Scientist: The target is a bacterial two-component system regulatory protein: MQREPFDPPVMSTERSILLVEDNPADLDLTLRAFRRRHLLNPLLVARDGQEALDFIPRWSAGEPLPLVVLLDLKLPKVPGLEVLRTFKANPLTRPVPVVVLTTSDEDADIESAYSLGANSYILKPVDFDKFTQVASQIELYWCALNKPARQ

The starting minibinder is: SESAEEFFREALELKRDLREGKMSDQELINEIFRLANEFAKENPEFAEFFEQTAFDVLFFVARRR

Folding the sequences together gives this model.
């Protein structure tokens, strides 16, 4: 299907973040956490496991893959572990990193998620401010490692 | 201390590979979490440090442009 020449540029969803979260309060808190970090990445939202899986045909058709998926395991319709299993079984989506969202670090599903290929987990509510307390020490180490060896 | 220096050296190499076009954004994110998990297994007392560093790299990649 050909379109007129000079269609306006399509704004890219490259470098997007897919957030899979059914709870509106947790979704709002996560969005606020991203805003506090000044992240301008396109944010794609799936509010249940089926909505998450419905992205697969869009990606197969050429829509850019997200940088990372933030995945709540407790989802209606399709459970989060099944979403994770599906993403990691599909060669197209397997390279996309997945970070799990959970309310407890004692959740038995965390170990299942790692077995299925999850990269890490975050305790809800999402709060990235922990890095500011450690990040100044990390920045000093990072700068020291980047110095030329001449000195 | 020695493990932390090794971890930072490997993380720096990944960052260089990204700048030089040898690695995609998703590949970098996967590799830094793989490294963080590997070093955390060997040095559990530093696990939070490695994990936080991996998230710092994720945010660096996300903000890059």
């Amino acid at each position: 299907m050909q379109r007129e020449p000079f269609d306006p540029p399509v704004m890219s969803t490259e470098r997007s973040i897919l957030l899979v979260e059914d709870n509106p309060a947790d979704l709002d808190l996560t969005l606020r956490a991203f805003r506090r970090r000044h992240l301008l990445n396109p944010l794609l939202v799936a509010r249940d496991g089926q909505e998450a899986l419905d992205f697969i045909p869009r990606w197969s058709a050429g829509e850019p893959l997200p940088l990372v998926v933030l995945l709540d395991l407790k989802l209606p319709k399709v459970p989060g572990l099944e979403v994770l299993r599906t993403f990691k079984a599909n060669p197209l989506t397997r390279p996309v990193p997945v970070v799990v969202l959970t309310t407890s670090d004692e959740d038995a599903d965390i170990e299942s998620a790692y077995s299925l290929g999850a990269n890490s987990y975050i305790l809800k509510p999402v709060d990235f401010d922990k890095f500011t307390q450690v990040a100044s020490q990390i920045e000093l180490y990072w700068c020291a490692l980047n110095k030329p060896a001449r000195q | 201390s020695e493990s932390a220096e090794e971890f930072f050296r490997e993380a720096l190499e990944l960052k260089r590979d990204l700048r030089e076009g040898k690695m995609s954004d998703q590949e970098l994110i996967n590799e830094i979490f793989r490294l963080a998990n590997e070093f955390a297994k060997e040095n559990p007392e530093f696990a939070e440090f490695f994990e936080q560093t991996a998230f710092d790299v994720l945010f660096f990649v996300a903000r890059r442009r």

All structures here are modeled, and every binding effect is predicted rather than measured.

If the binder acquires p.Arg9Met/p.Lys15Phe/p.Asp56Met, which way does binding move?

Colleague: Sharply downward, the prediction says. Binder Arg9 and Lys15 have no steady target contact, while Asp56 grazes the target's Arg37, Phe131 and Ala135. The variant cannot be placed reliably, so contacts don't explain the drop. The starting design remains the parent sequence.

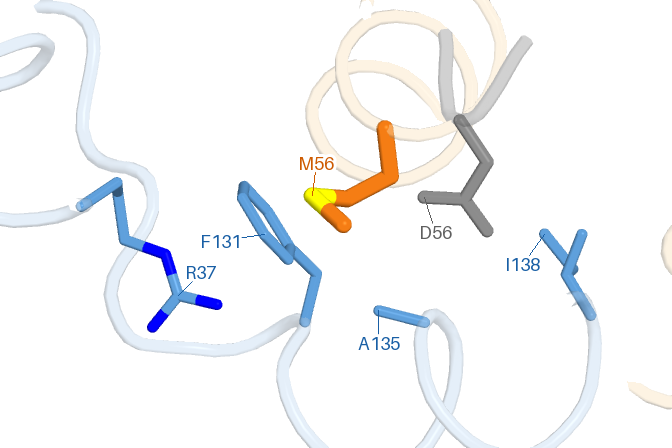
The p.Asp56Met swap near target Arg37, Phe131 and Ala135, with the old side chain gray, the new one orange and target residues blue. In every panel, a dashed line is a polar contact in that particular model; the text counts only contacts that most of the models share.

Scientist: How would you classify the effect of p.Phe8Leu/p.Gln26His/p.Asp56Glu?

Colleague: Predicted binding is greatly increased. His26 keeps the hydrogen bond to the backbone of target Pro66 and adds packing against Leu65 and Val96. The longer Glu56 forms a salt bridge with target Arg37 and lies against Phe131, Ala135 and Ile138. Leu8 retains target Tyr141 but loses Ile138. No swap can take sole credit, and all three enter the parent sequence.

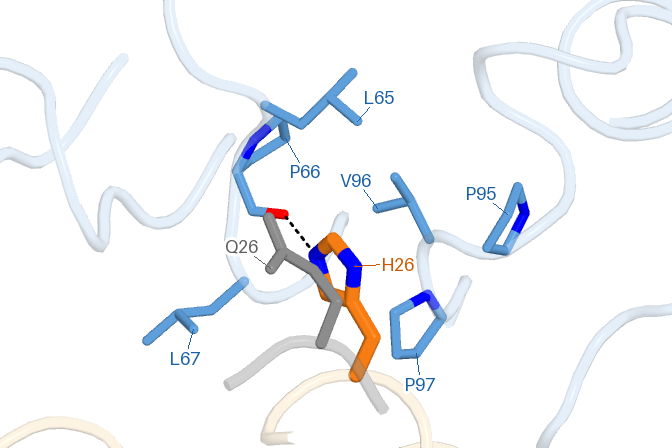
The p.Gln26His swap among target Leu65, Pro66, Val96 and Pro97.

Scientist: What is the impact of p.Arg19Phe/p.Asn30Phe/p.Asn37Pro on binding strength?

Colleague: Computed strength falls steeply, leaving no dependable bound structure. In the parent sequence, Asn30 hydrogen-bonds to target Pro95 and Asn119, and Asn37 to target Tyr114. The replacements lack those polar side chains, and proline may distort the binder's second helix.

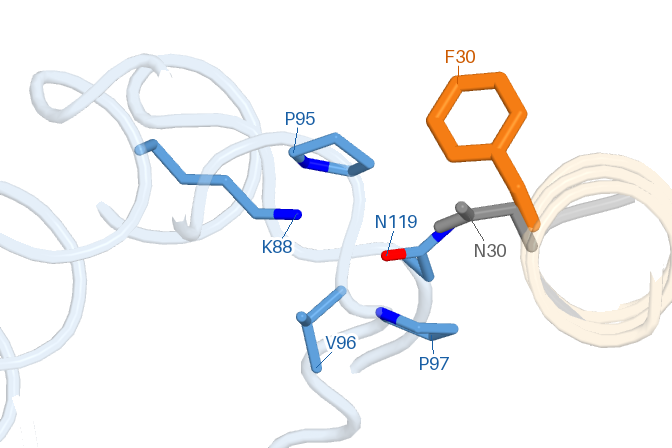
The p.Asn30Phe swap overlaid on the earlier pose, near target Pro95 and Asn119.

Scientist: Does p.Arg19Trp alone disrupt association?

Colleague: Yes, modeled association weakens. Trp19 rests against target Asn146, which arginine only brushes, so closer contact isn't enough. The binder's Arg65 also approaches target Arg15, possibly adding repulsion. The swap is dropped.

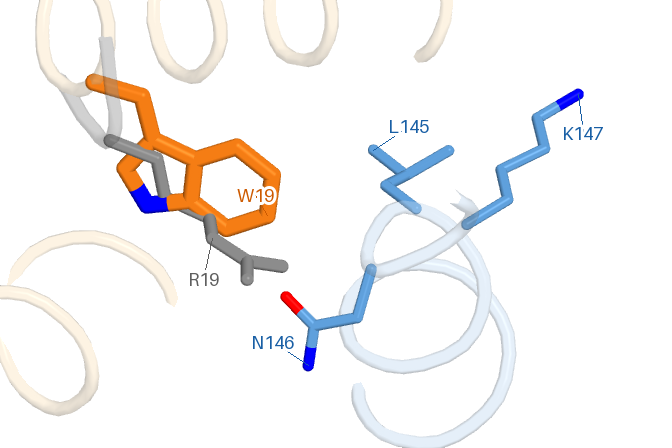
The p.Arg19Trp swap beside target Leu145, Asn146 and Lys147.

Scientist: Suppose the parent sequence gains p.Asp25Glu/p.Asn30Ala/p.Arg63Leu. Where does binding go?

Colleague: Far downward in the prediction, with no convincing placement. Ala30 cannot make asparagine's side-chain hydrogen bonds, and Leu63 presumably forfeits the bond to the backbone of target Arg37. Glu25 keeps its charge, but its length may not suit the salt bridge with target Arg15.

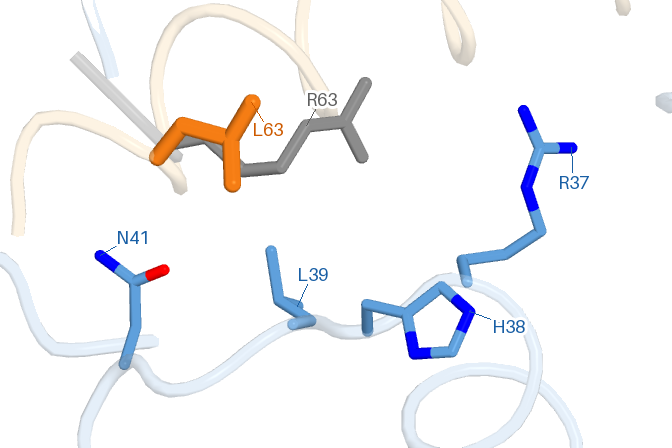
The p.Arg63Leu swap overlaid on the earlier pose, near target Arg37 and Leu39.

Scientist: Is binding increased, decreased or unchanged by p.Leu12Asn/p.Arg16Lys/p.Asp25Glu?

Colleague: Greatly decreased, as computed, and the arrangement is uncertain. Asn12 puts a polar group where leucine meets the target's hydrophobic Leu145, a plausible cost. Glu25 appears again, though, and this step cannot separate the swaps.

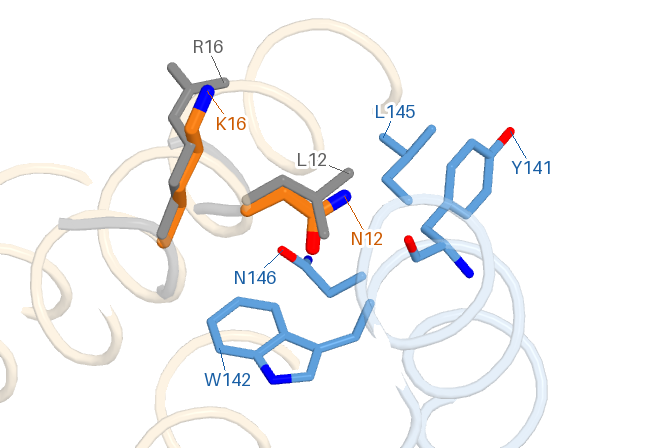
The p.Leu12Asn/p.Arg16Lys swaps overlaid on the earlier pose, near target Tyr141 and Leu145.

Scientist: What does p.Lys15Val do to binding strength?

Colleague: Predicted strength rises greatly. Both side chains touch target Trp142, but compact, nonpolar valine probably suits that ring better. Neighbors adjust too: binder Leu12 moves from target Leu145 to Ile138, binder Arg16 picks up Leu145, and binder Arg19 reaches Trp142. Val15 joins the parent sequence.

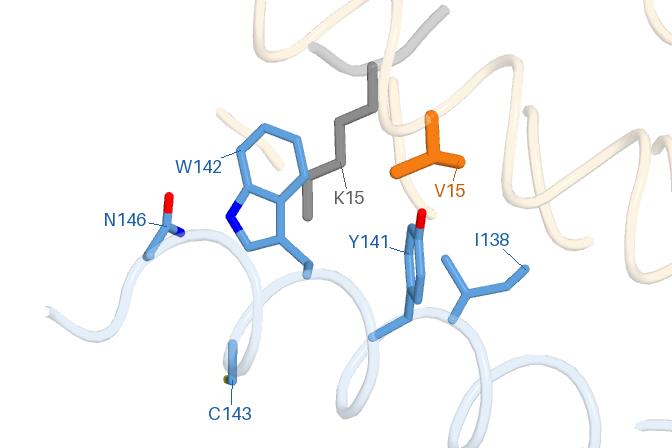
The p.Lys15Val swap beside target Ile138, Tyr141 and Trp142.

Scientist: Is association disrupted by p.Arg19Glu/p.Glu48Asp/p.Phe59Ile?

Colleague: Yes, severely, in a prediction that yields no trustworthy complex. The parent's Arg19 now hydrogen-bonds to target Leu145 and Asn146, its Glu48 pairs with target Lys130, and its Phe59 nestles among target Phe34, Arg37, Leu39 and Phe128. Reversing a charge, shortening an acid and removing a ring could each hurt.

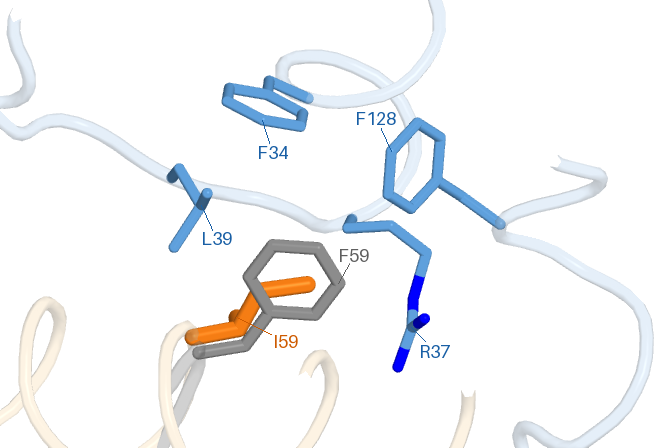
The p.Phe59Ile swap overlaid on the earlier pose, among target Phe34, Arg37, Leu39 and Phe128.

Scientist: Which direction would binding take with p.Asn30Ser/p.Arg34Ser/p.Gln52Gly?

Colleague: Upward, by prediction. Ser30 keeps a backbone hydrogen bond to target Asn119, and Ser34 gains a bond to that residue, which arginine scarcely touches. Yet Ser30 loses target Pro95 and Pro97, and Gly52 gives up packing against target Val126 and Phe131, so contacts explain the gain only partly. All three swaps carry forward.

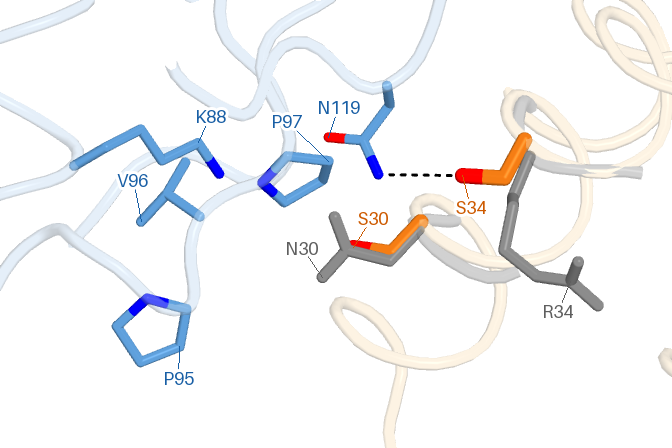
The p.Asn30Ser/p.Arg34Ser swaps near target Pro95, Pro97 and Asn119.

Scientist: How do you classify p.Leu12Ala/p.Ser34Ala/p.Glu51Lys?

Colleague: Modeled binding is decreased. Ala12 touches target Leu145 instead of Ile138 and Tyr141, and Ala34 lacks the hydroxyl for bonding to target Asn119. Lys51 trades packing against target Ile122 for a hydrogen bond to the backbone of Tyr121. The parent sequence stands.

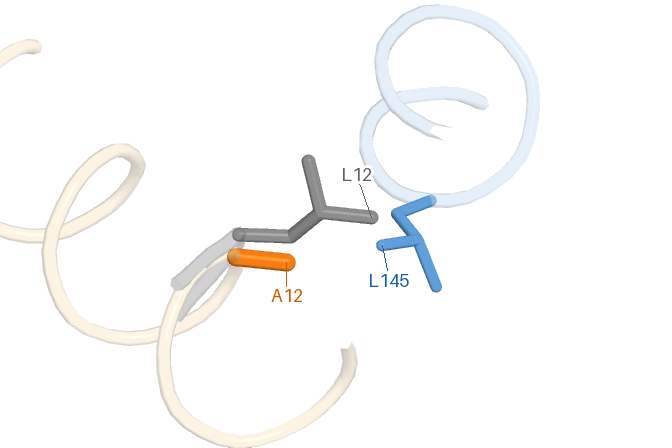
The p.Leu12Ala swap beside target Leu145, with the old binder overlaid on the new pose.

Scientist: How does p.Arg16Gln affect binding strength?

Colleague: It is expected to decrease. Arg16 hydrogen-bonds to target Tyr141 and lies along both Tyr141 and Leu145, whereas glutamine merely skims target Asn146. Arginine's long stem and polar tip seem to fit this patch better, so it stays.

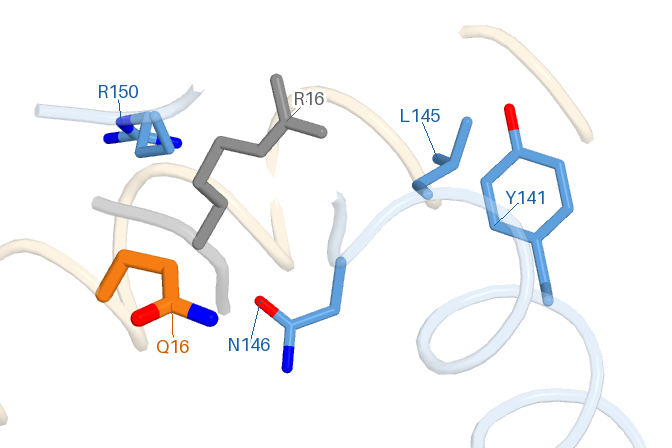
The p.Arg16Gln swap near target Tyr141, Leu145 and Asn146.

Scientist: Does p.Glu56Asn interfere with association?

Colleague: Yes, predicted association is strongly disrupted. Asn56 still contacts target Phe131 and Val134, but the salt bridge with target Arg37 becomes an ordinary hydrogen bond. This lone swap suggests that glutamate's charge, perhaps with its reach, matters considerably.

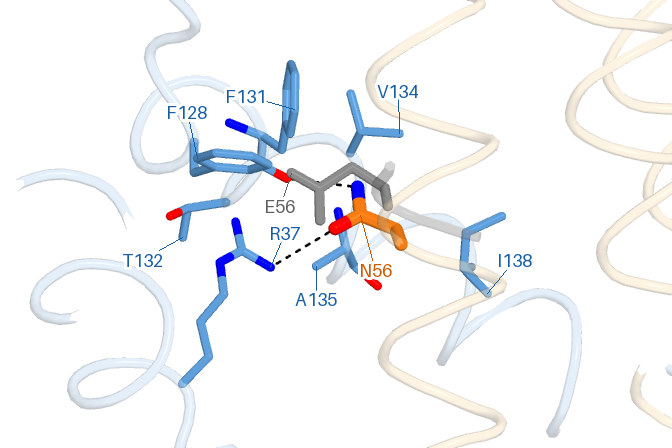
The p.Glu56Asn swap among target Arg37, Phe131 and Val134.

Scientist: If the parent sequence takes on p.Arg16Ala/p.Leu58Gln/p.Phe60Tyr, where does binding head?

Colleague: Steeply downward, as modeled, without a credible bound position. Ala16 cannot supply arginine's bond to target Tyr141. Gln58 brings polarity where leucine meets target Val68, and Tyr60 adds a hydroxyl to a ring seated against target Ile138, Glu139 and Trp142. Any of these might contribute.

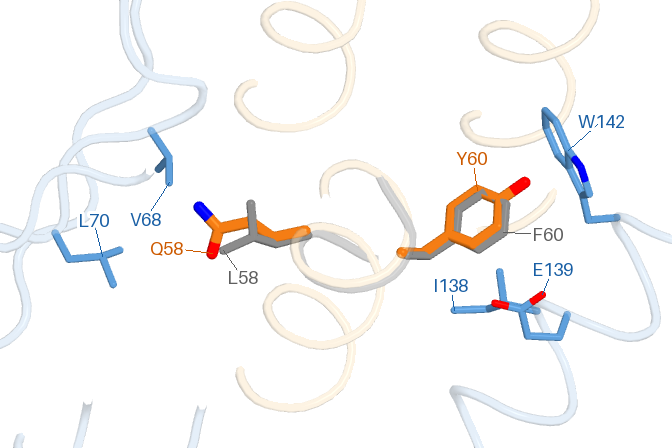
The p.Leu58Gln/p.Phe60Tyr swaps overlaid on the earlier pose, near target Val68, Ile138 and Trp142.

Scientist: Does p.Leu8Ala/p.Leu12Trp/p.Leu58Val leave binding increased, decreased or unchanged?

Colleague: Greatly decreased, by prediction. Bulky Trp12 meets target Trp142 instead of Ile138 and Tyr141, while the shorter Val58 meets target Ile17 instead of Val68. Binder position 8 makes little contact either way, so the other swaps seem likelier causes.

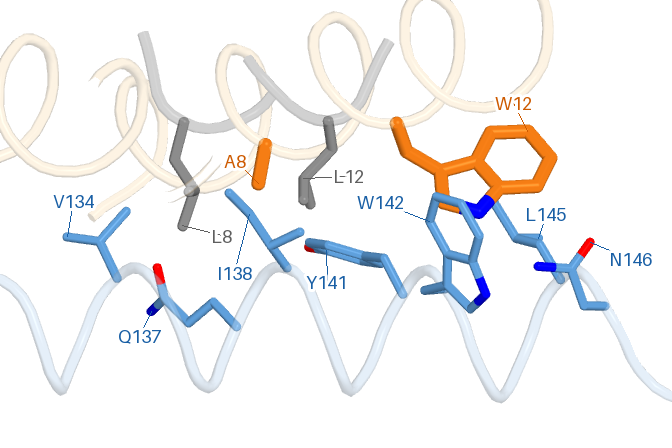
The p.Leu8Ala/p.Leu12Trp swaps near target Ile138, Tyr141 and Trp142.

Scientist: What happens to binding strength with p.Leu12Ala/p.His26Tyr/p.Phe49Ile?

Colleague: Computed strength drops sharply. Tyr26 preserves most of histidine's contacts, including the bond to target Pro66. Ala12 again loses target Ile138 and Tyr141, and Ile49 loses phenylalanine's contact with target Phe131. Poorer hydrophobic packing may explain this step.

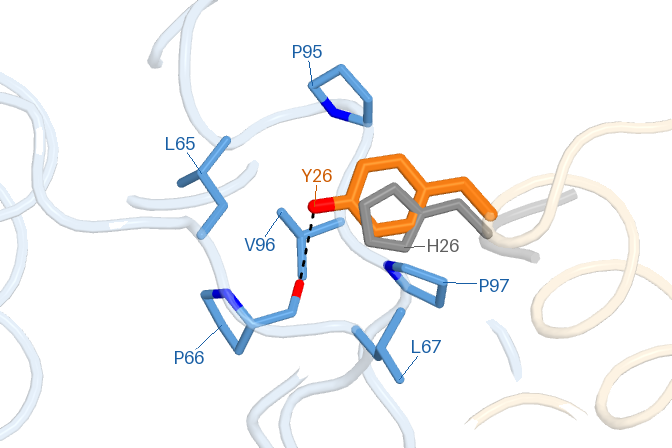
The p.His26Tyr swap among target Pro66, Leu67, Val96 and Pro97.

Scientist: Would p.Ser30Ala/p.Val57Ala/p.Leu58Thr disrupt association?

Colleague: Yes, the predicted disruption is large. Ala30 touches target Pro97 but loses the backbone bond to Asn119. Ala57 gains target Trp142, while Thr58, like valine, leaves target Val68 for Ile17, hinting that leucine's reach matters. None is kept.

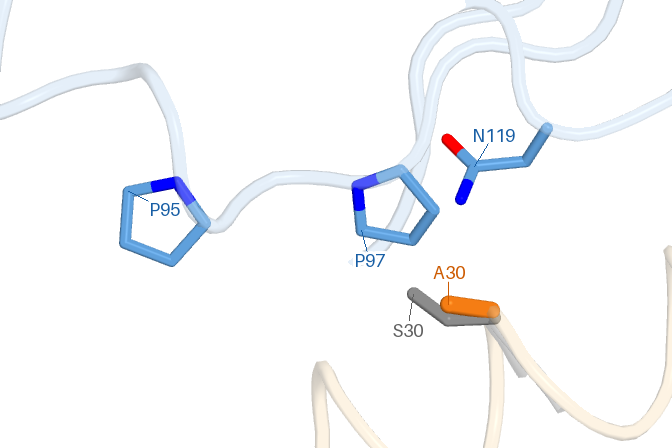
The p.Ser30Ala swap near target Pro95, Pro97 and Asn119.

Scientist: Which design comes out best overall?

Colleague: The one carrying p.Phe8Leu/p.Lys15Val/p.Gln26His/p.Asn30Ser/p.Arg34Ser/p.Gln52Gly/p.Asp56Glu. Its interface is modeled with confidence, and it is predicted to bind far better than the start: SESAEEFLREALELVRDLREGKMSDHELISEIFSLANEFAKENPEFAEFFEGTAFEVLFFVARRR

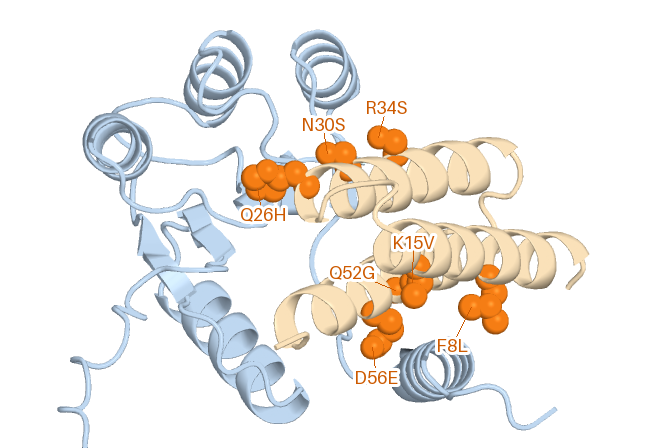
The final complex, with the target pale blue, the binder pale orange and side chains that differ from the start as orange spheres.

Scientist: So what does this target want from a binder?

Colleague: The clearest predictions, from single swaps, favor compact, nonpolar Val15 against target Trp142, long Arg16 along target Tyr141, and acidic Glu56 paired with target Arg37. Arginine also beats tryptophan at binder position 19.

Grouped swaps and modeled contacts support the rest less firmly. They favor leucines at binder positions 12, facing target Ile138 and Tyr141, and 58, facing target Val68, with phenylalanines at 49, 59 and 60 covering largely hydrophobic patches. On the binder's second helix, they favor Asp25 opposite target Arg15, His26 by target Pro66, and small polar residues at 30 and 34 near target Asn119.

The predictions argue against neutralizing Glu56 or shortening Arg16 and, more tentatively, against resizing those leucines, making them polar, or putting proline in the second helix.